Side-chain preferences of a nanobody designed against a plasmid stabilization protein

A phenylalanine, set on a helix between a leucine and an aspartate, marks the site studied here on a plasmid stabilization protein from Campylobacterota. The binder is a nanobody (VHH). All structures and changes in binding come from computation, not measurement.

Target sequence: MEQSVRFDLEFDVIVQFIAKDSPLRALKFFDEVIDKIENIPNNPYAYRKKENAIDKNVRELIYKGYTIPFEIDNKKQKIIILGIFNQNLWE

Starting nanobody: QVQLQESGGGLVQAGGSLRLSCAASGNTSPYSTEGWYRQAPGKEREFVAAILSENVILYADSVKGRFTISRDNAKNTVYLQMNSLKPEDTAVYYCASKSRSYWGQGTQVTVSS

Modelled complex:
Amino acid sequence: MEQSVRFDLEFDVIVQFIAKDSPLRALKFFDEVIDKIENIPNNPYAYRKKENAIDKNVRELIYKGYTIPFEIDNKKQKIIILGIFNQNLWE
Amino acid sequence: QVQLQESGGGLVQAGGSLRLSCAASGNTSPYSTEGWYRQAPGKEREFVAAILSENVILYADSVKGRFTISRDNAKNTVYLQMNSLKPEDTAVYYCASKSRSYWGQGTQVTVSS
């Protein structure tokens, strides 16, 4: 499993934002997101397809109002985490 | 399983410094968090510092500017550099990993006036 640079940057921003309110909430959020991502390879096709459908091997993990798109690379047999963003920004 | 082993505690005068070490062994993830917590007599265990990623480091307000957490990935070791120590920093310091699922045995830090 592989995390993109975009995911790393977006995740860092979100965690630091939460940490301004509570470092413990930020730590818990970080660990929970990582646990959810590490579970994706167990059943990657159980997650919903990305709505724009440009890339049919892209699916989405939804957690606490955040969207985490990921790509299933069948040729290399790996999962690529593409990003993390707040769904409220889609308005 | 992860095993955590703290070292570096001791007795120090107020204004002094100590460096704590936390060696981790076992199956570690590149995304695992390591952190430091402390418990003074008669108080709840409280958060001190944690490293979440290469770029995300968290501190409790009470230690900001005085304590520095760092990691040596080659040694699987996390350090807590404690400067400008105060008597209120006296506690047993614990290393913990992954949402506090794995804890070390603790190391006593005593700061005398």

Residues are numbered sequentially along each chain, not by an antibody scheme. At the start, binder Thr33 in CDR1 and Leu52 in CDR2 lie against that phenylalanine, Phe30, and the target's neighbouring Leu27. Binder Thr33 and Ser99 hydrogen-bond to target Asp31, while the framework's Phe47 covers target Pro23 and Leu24. Each round modifies the best design so far, called the parent sequence, and is compared with it.

1. Aspartate in place of Ser29 in the binder's CDR1 is predicted to bind about as well as the parent sequence, which is retained. The serine only grazes target Glu38, and the aspartate finds no lasting partner, so little seems to be at stake in the exchange. Binder Phe47 also loses contact with target Pro23, at no evident cost.

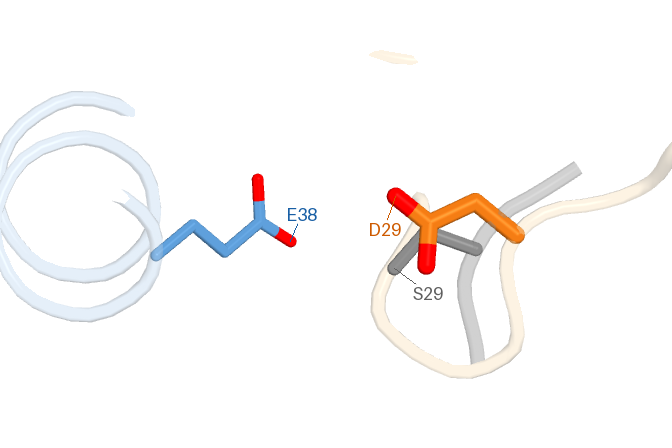
Aspartate in place of binder Ser29 near target Glu38, with the old side chain in gray, the new one in orange and the target in blue. Each close-up shows one of several predicted models, with close polar atoms joined by dashes; the discussion ignores those that don't recur across predictions.

2. With aspartate in place of Thr33 and isoleucine in place of Leu52, the nanobody is about as likely to bind, by the model, and the parent sequence stays. Both positions keep their contacts with target Leu27 and Phe30, and the isoleucine also reaches target Val15. The hydrogen bond to target Asp31 gives way to a close approach of negative charges. The added nonpolar contact may offset that repulsion, although the effects are not separated.

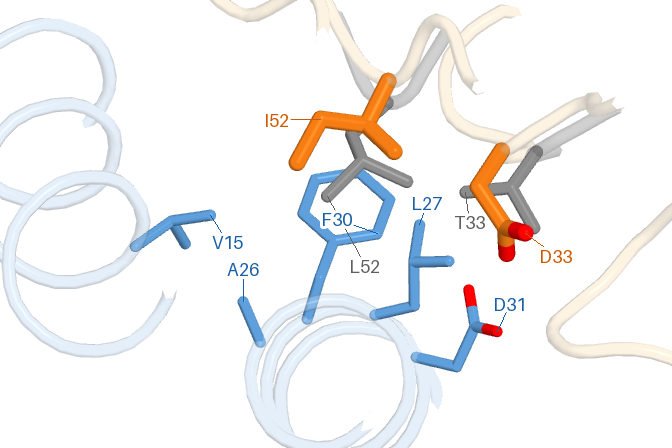
Aspartate in place of Thr33 and isoleucine in place of Leu52, with target Val15, Leu27, Phe30 and Asp31.

3. Tryptophan in place of Leu58 in CDR2, together with serine in place of Lys98 in CDR3, is predicted to bind far worse and is dropped. In the parent sequence the leucine touches target Leu27 and the lysine forms a salt bridge with target Asp35. The variant cannot be placed reliably on the target, so the bulky indole and the lost charge both remain possible causes.

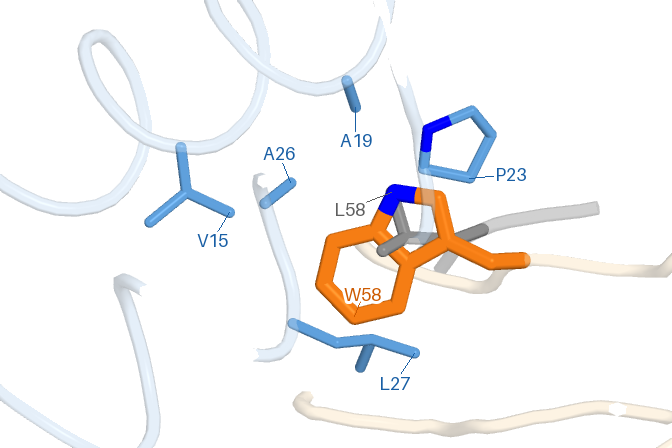
Tryptophan in place of Leu58, with target Val15, Ala19, Pro23, Ala26 and Leu27.

4. Serine in place of Thr33 and alanine in place of Leu52 give a design that is predicted to bind better and becomes the parent sequence. Both smaller residues release target Leu27 but stay against Phe30. Ser33 keeps the hydrogen bond to target Asp31 and adds a backbone bond to it, while binder Val56 gains contact with target Val15. Reduced bulk may let the loops settle more closely, though neither substitution can be credited alone.

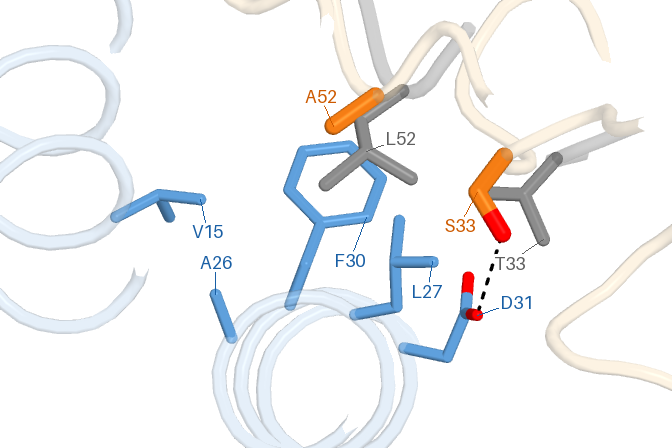
Serine in place of Thr33 and alanine in place of Leu52, with target Leu27, Phe30 and Asp31.

5. Leucine in place of Ala52, combined with valine in place of Leu58, leaves predicted binding about the same and is not carried forward. Leu58 spans target Ala19, Pro23 and Leu27, whereas the shorter valine reaches only Pro23. Position 52, however, extends from target Phe30 onto Ala26 and Leu27, and so may cover some of the surface that position 58 vacates.

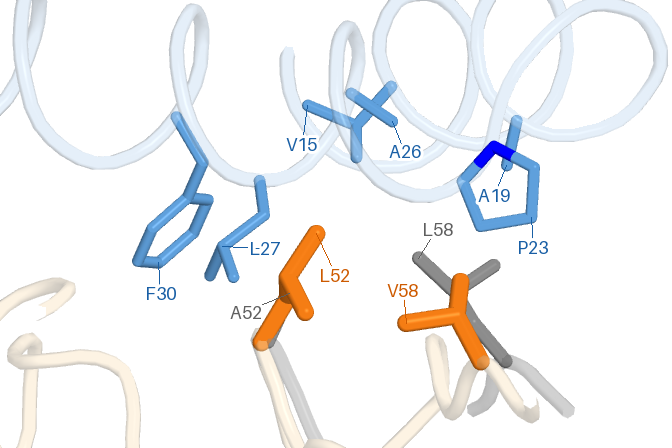
Leucine in place of Ala52 and valine in place of Leu58, with target Ala19, Pro23, Ala26, Leu27 and Phe30.

6. With asparagine in place of Ser33 and glycine in place of Ser53, the nanobody is less likely to bind, by the model, and both serines stay. Asn33 still hydrogen-bonds to target Asp31, but loses the backbone bond and shifts from target Phe30 to Leu27. Glycine, having no hydroxyl, gives up CDR2's bond to target Asp12. Contacts with target Gln16 and Asp35 also disappear, suggesting a wider loosening that either substitution could cause.

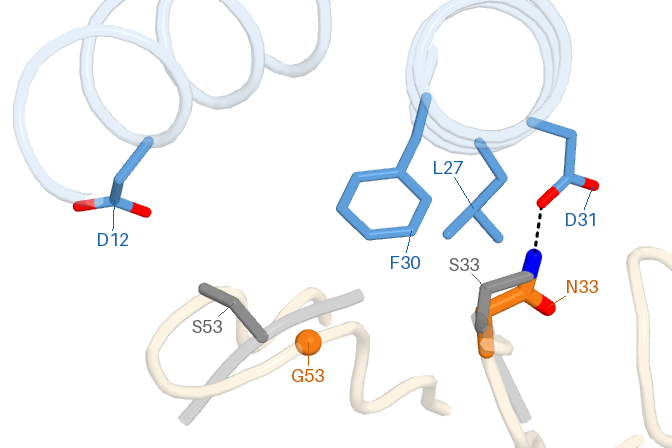
Asparagine in place of Ser33 and glycine in place of Ser53, with target Asp12, Leu27, Phe30 and Asp31.

7. A variant with histidine in place of Leu58 and valine in place of Ser99 is predicted to bind far worse and is set aside. Histidine keeps target Pro23 and Leu27 but loses Ala19, while valine in CDR3 trades the backbone hydrogen bond to target Asp31 for contact with Leu27. Binder Ser33 also leaves target Phe30, and Ser53 releases target Asp12. A polar ring on a nonpolar patch and the lost hydrogen bonds may both contribute.

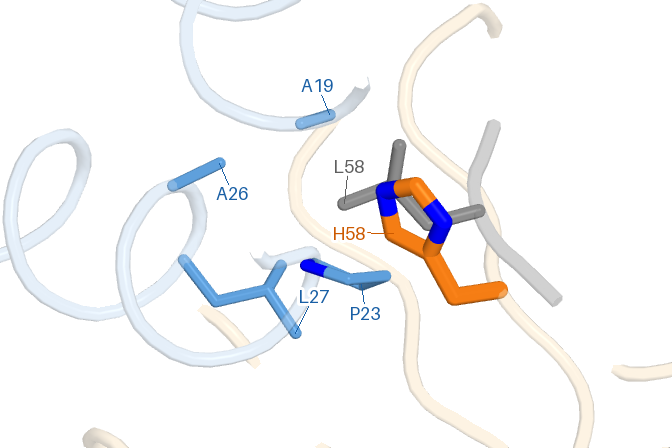
Histidine in place of Leu58, with target Ala19, Pro23, Ala26 and Leu27.

8. Leucine in place of Ala52, now alone, makes no appreciable difference to predicted binding, so alanine remains. Leucine adds target Leu27 to the existing Phe30 contact, but binder Ser33 loses its backbone bond to target Asp31, and contacts with target Pro23 and Val15 lapse. These changes appear to cancel. Since this variant differs from the starting design only by Ser33, it points to the serine as the main source of the gain in round 4.

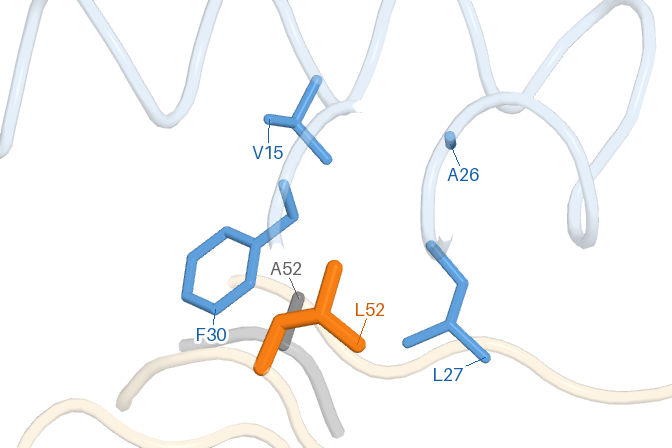
Leucine in place of Ala52, with target Val15, Ala26, Leu27 and Phe30.

9. Leucine in place of Ser33 makes the nanobody less likely to bind, by the model, and is not kept. It lies against target Leu27 as well as Phe30, but the serine's hydrogen bonds to target Asp31 are gone, as are those from CDR2 to target Asp12 and Gln16. Extra nonpolar contact here apparently does not repay the disturbance to the polar interactions.

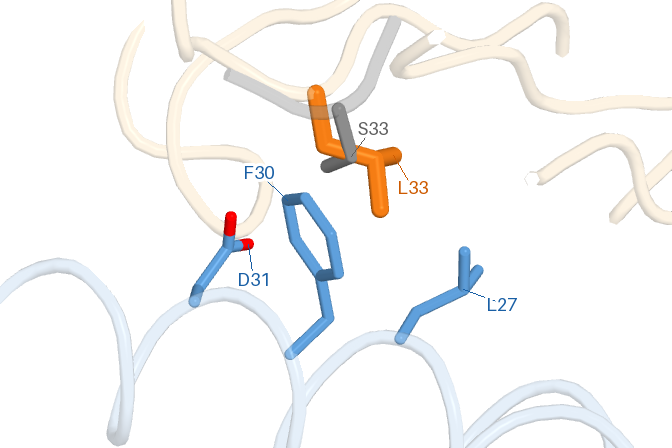
Leucine in place of Ser33, with target Leu27, Phe30 and Asp31.

10. With threonine in place of Tyr31 in CDR1, the design is predicted to bind much as before, and the parent sequence is unchanged. The tyrosine only brushes target Gln3, Phe30 and Ile34, and threonine has similarly faint contact with these and with Glu38. The aromatic ring therefore seems to contribute little in this background.

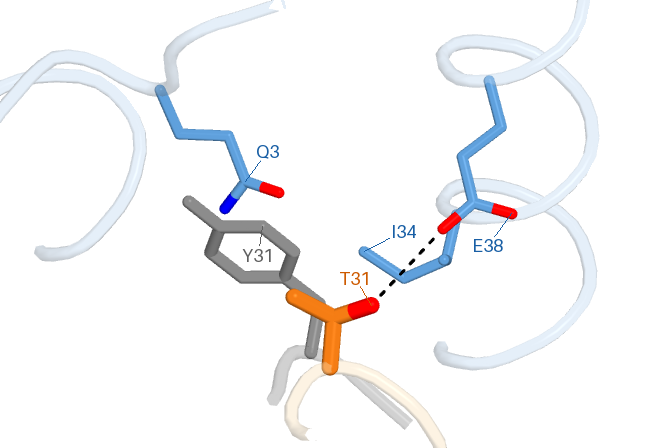
Threonine in place of Tyr31, with target Gln3, Ile34 and Glu38.

11. Valine in place of Leu58, on its own, is predicted to bind far worse and is discarded. The leucine bridges target Ala19, Pro23 and Leu27, while the variant yields no dependable model of the complex. The same valine is tolerated alongside Leu52 in round 5. A reasonable inference is that this nonpolar patch needs a sizeable side chain from position 52 or 58, and that alanine and valine together fall short.

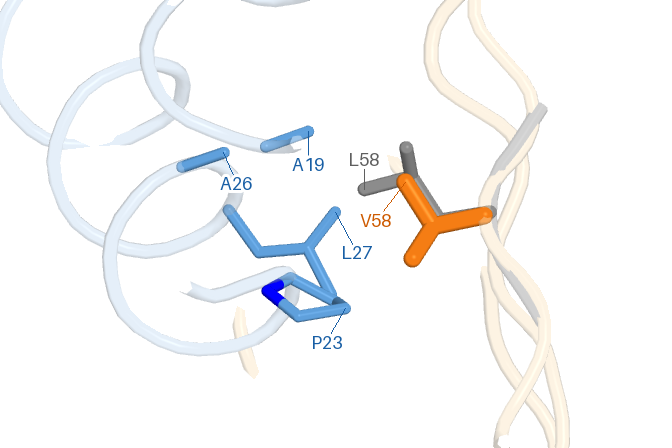
Valine in place of Leu58, laid onto the parent sequence's pose, with target Ala19, Pro23, Ala26 and Leu27.

12. Histidine in place of Tyr31 and tyrosine in place of Val56 leave the nanobody less likely to bind, by the model, and neither is adopted. Histidine makes firmer contact with target Ile34. In CDR2, Tyr56 keeps target Val15 but exchanges Asp12 and Gln16 for Ala19, which binder Leu58 loses, and Ser53 no longer bonds to target Asp12. The large ring may displace its neighbours, although its effect is not isolated.

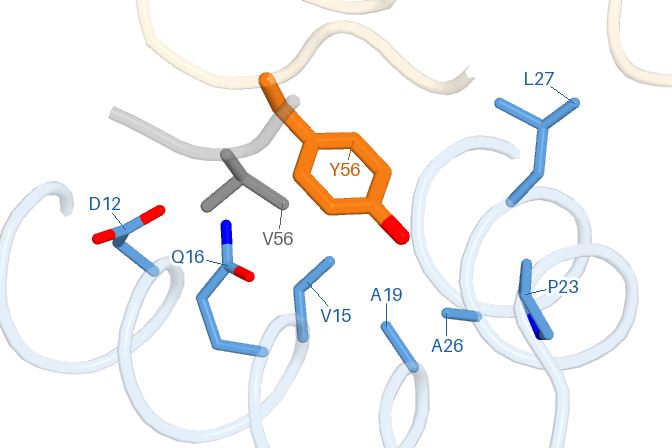
Tyrosine in place of Val56, with target Asp12, Val15, Gln16 and Ala19.

13. With phenylalanine in place of Leu58, the design is predicted to bind better and becomes the parent sequence. The ring retains the leucine's contacts with target Ala19, Pro23 and Leu27 and extends to Val15 and Ala26. Binder Ser29 gains a hydrogen bond to target Glu38, while Phe47 and Val56 give up target Pro23 and Val15, respectively. A broad, nonpolar ring probably covers this hydrophobic surface more completely than leucine, valine or the more polar histidine.

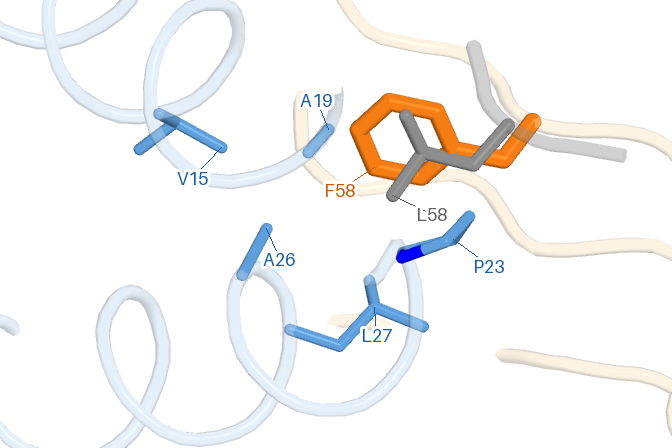
Phenylalanine in place of Leu58, with target Val15, Ala19, Pro23, Ala26 and Leu27.

14. Arginine in place of Tyr31, paired with phenylalanine in place of Ser33, makes binding far less likely, by the model, and the parent sequence stands. Tyr31 by now rests on target Gln3 and Ile34, and Ser33 engages target Phe30 and Asp31. No trustworthy arrangement emerges for the variant. Crowding and the loss of a hydroxyl at position 33 would agree with round 9, but the arginine may share responsibility.

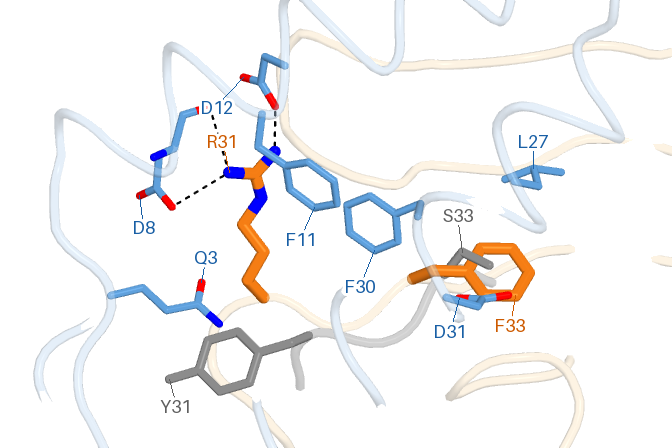
Arginine in place of Tyr31 and phenylalanine in place of Ser33, with target Gln3, Asp12, Leu27, Phe30 and Asp31.

15. Alanine in place of Ser32 and phenylalanine in place of Ser99 produce a design predicted to bind better, and both enter the parent sequence. Position 32 in CDR1 still only skims target Phe30 and Asp31, and now Ile34. Phe99 preserves the backbone hydrogen bond to target Asp31 while lying against Leu24, Leu27, Lys28 and Asp31 itself. Leucines and the aliphatic stem of a lysine suit an aromatic ring, making Phe99 a plausible contributor, but neither substitution is tested alone.

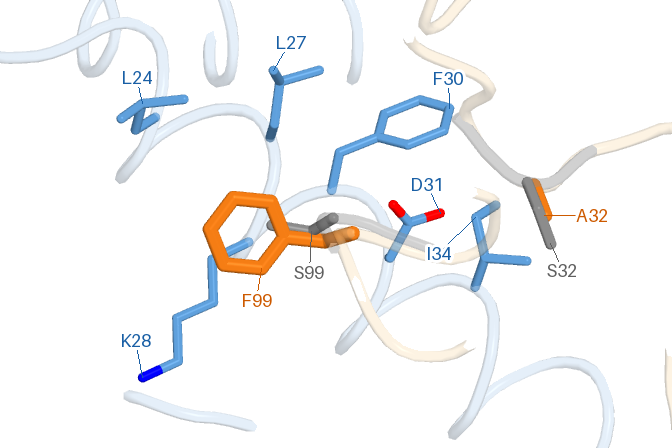
Phenylalanine in place of Ser99 and alanine in place of Ser32, with target Leu24, Leu27, Lys28, Phe30, Asp31 and Ile34.

16. With valine in place of Tyr31 and proline in place of Ala52, the nanobody is predicted to bind far worse, and the pair is rejected. In the parent sequence the tyrosine meets target Gln3 and Ile34, and the alanine meets target Phe30. The variant's position is too uncertain for contacts to explain the result. Proline restricts the backbone and might distort CDR2, though a cost from the valine cannot be excluded.

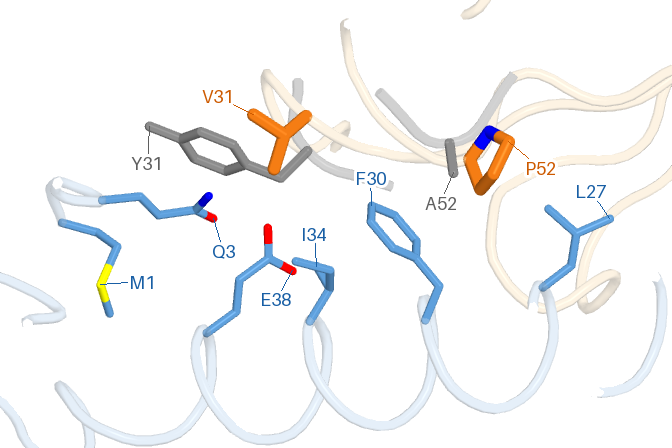
Valine in place of Tyr31 and proline in place of Ala52, laid onto the parent sequence's pose, with target Gln3, Leu27, Phe30 and Ile34.

17. Lysine in place of Glu34 in CDR1 leaves the nanobody about as likely to bind, by the model, and the glutamate stays. Neither side chain makes sustained contact with the target, which probably explains why reversing the charge matters so little. Contacts elsewhere with target Gln3, Leu24 and Ala26 are lost without a clear penalty.

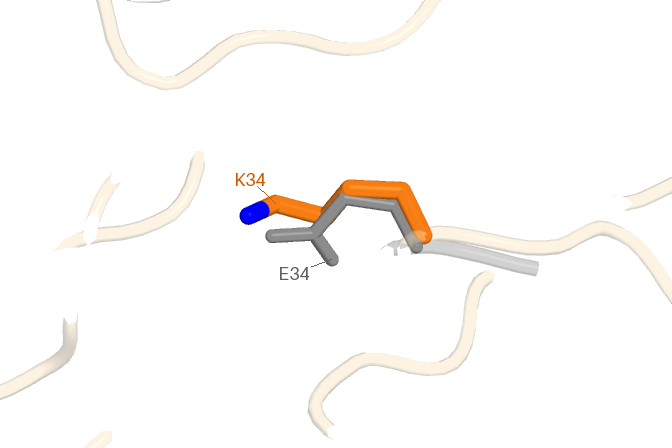
Lysine in place of Glu34, with no target residue close enough to be drawn.

The best design is the one from round 15, which is predicted to bind far better than the starting nanobody and has a confidently modelled interface. It carries Ser33 and Ala52 from round 4, Phe58 from round 13, and Ala32 and Phe99 from round 15.

Final nanobody: QVQLQESGGGLVQAGGSLRLSCAASGNTSPYASEGWYRQAPGKEREFVAAIASENVIFYADSVKGRFTISRDNAKNTVYLQMNSLKPEDTAVYYCASKFRSYWGQGTQVTVSS

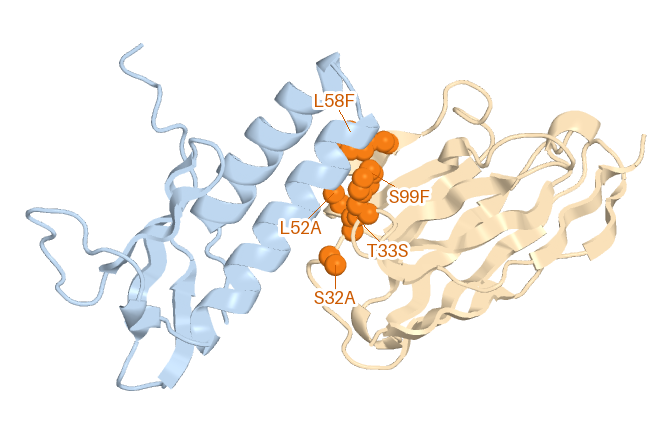
The whole final complex, with the target in pale blue, the binder in pale orange and the side chains that differ from the start as orange spheres.

Against this target, the predictions favor broad nonpolar cover around its Leu27, combined with a compact, hydrogen-bonding residue beside its Phe30 and Asp31. Phenylalanine at binder position 58 is the best-supported choice, covering target Ala19, Pro23, Ala26 and Leu27. Phenylalanine at 99, favored in combination with Ala32, extends that cover to target Leu24 and Lys28 while keeping a backbone bond to Asp31. Binder Phe47 and Ala50 also meet target Leu27. Serine is preferred at binder position 33, and position 52 accepts alanine or leucine against target Phe30. Binder Ser53 and Val56 supply a hydroxyl for target Asp12 and a modest nonpolar side chain beside Asp12 and Gln16.

The predictions disfavor a bulky hydrophobic residue at binder position 33 and short side chains at both 52 and 58. Proline at 52, glycine at 53, tyrosine at 56 and histidine or tryptophan at 58 also warrant caution, although each appears only in a paired substitution. The single substitutions at binder positions 29, 31 and 34, at or beyond the rim of the interface, change predicted binding little.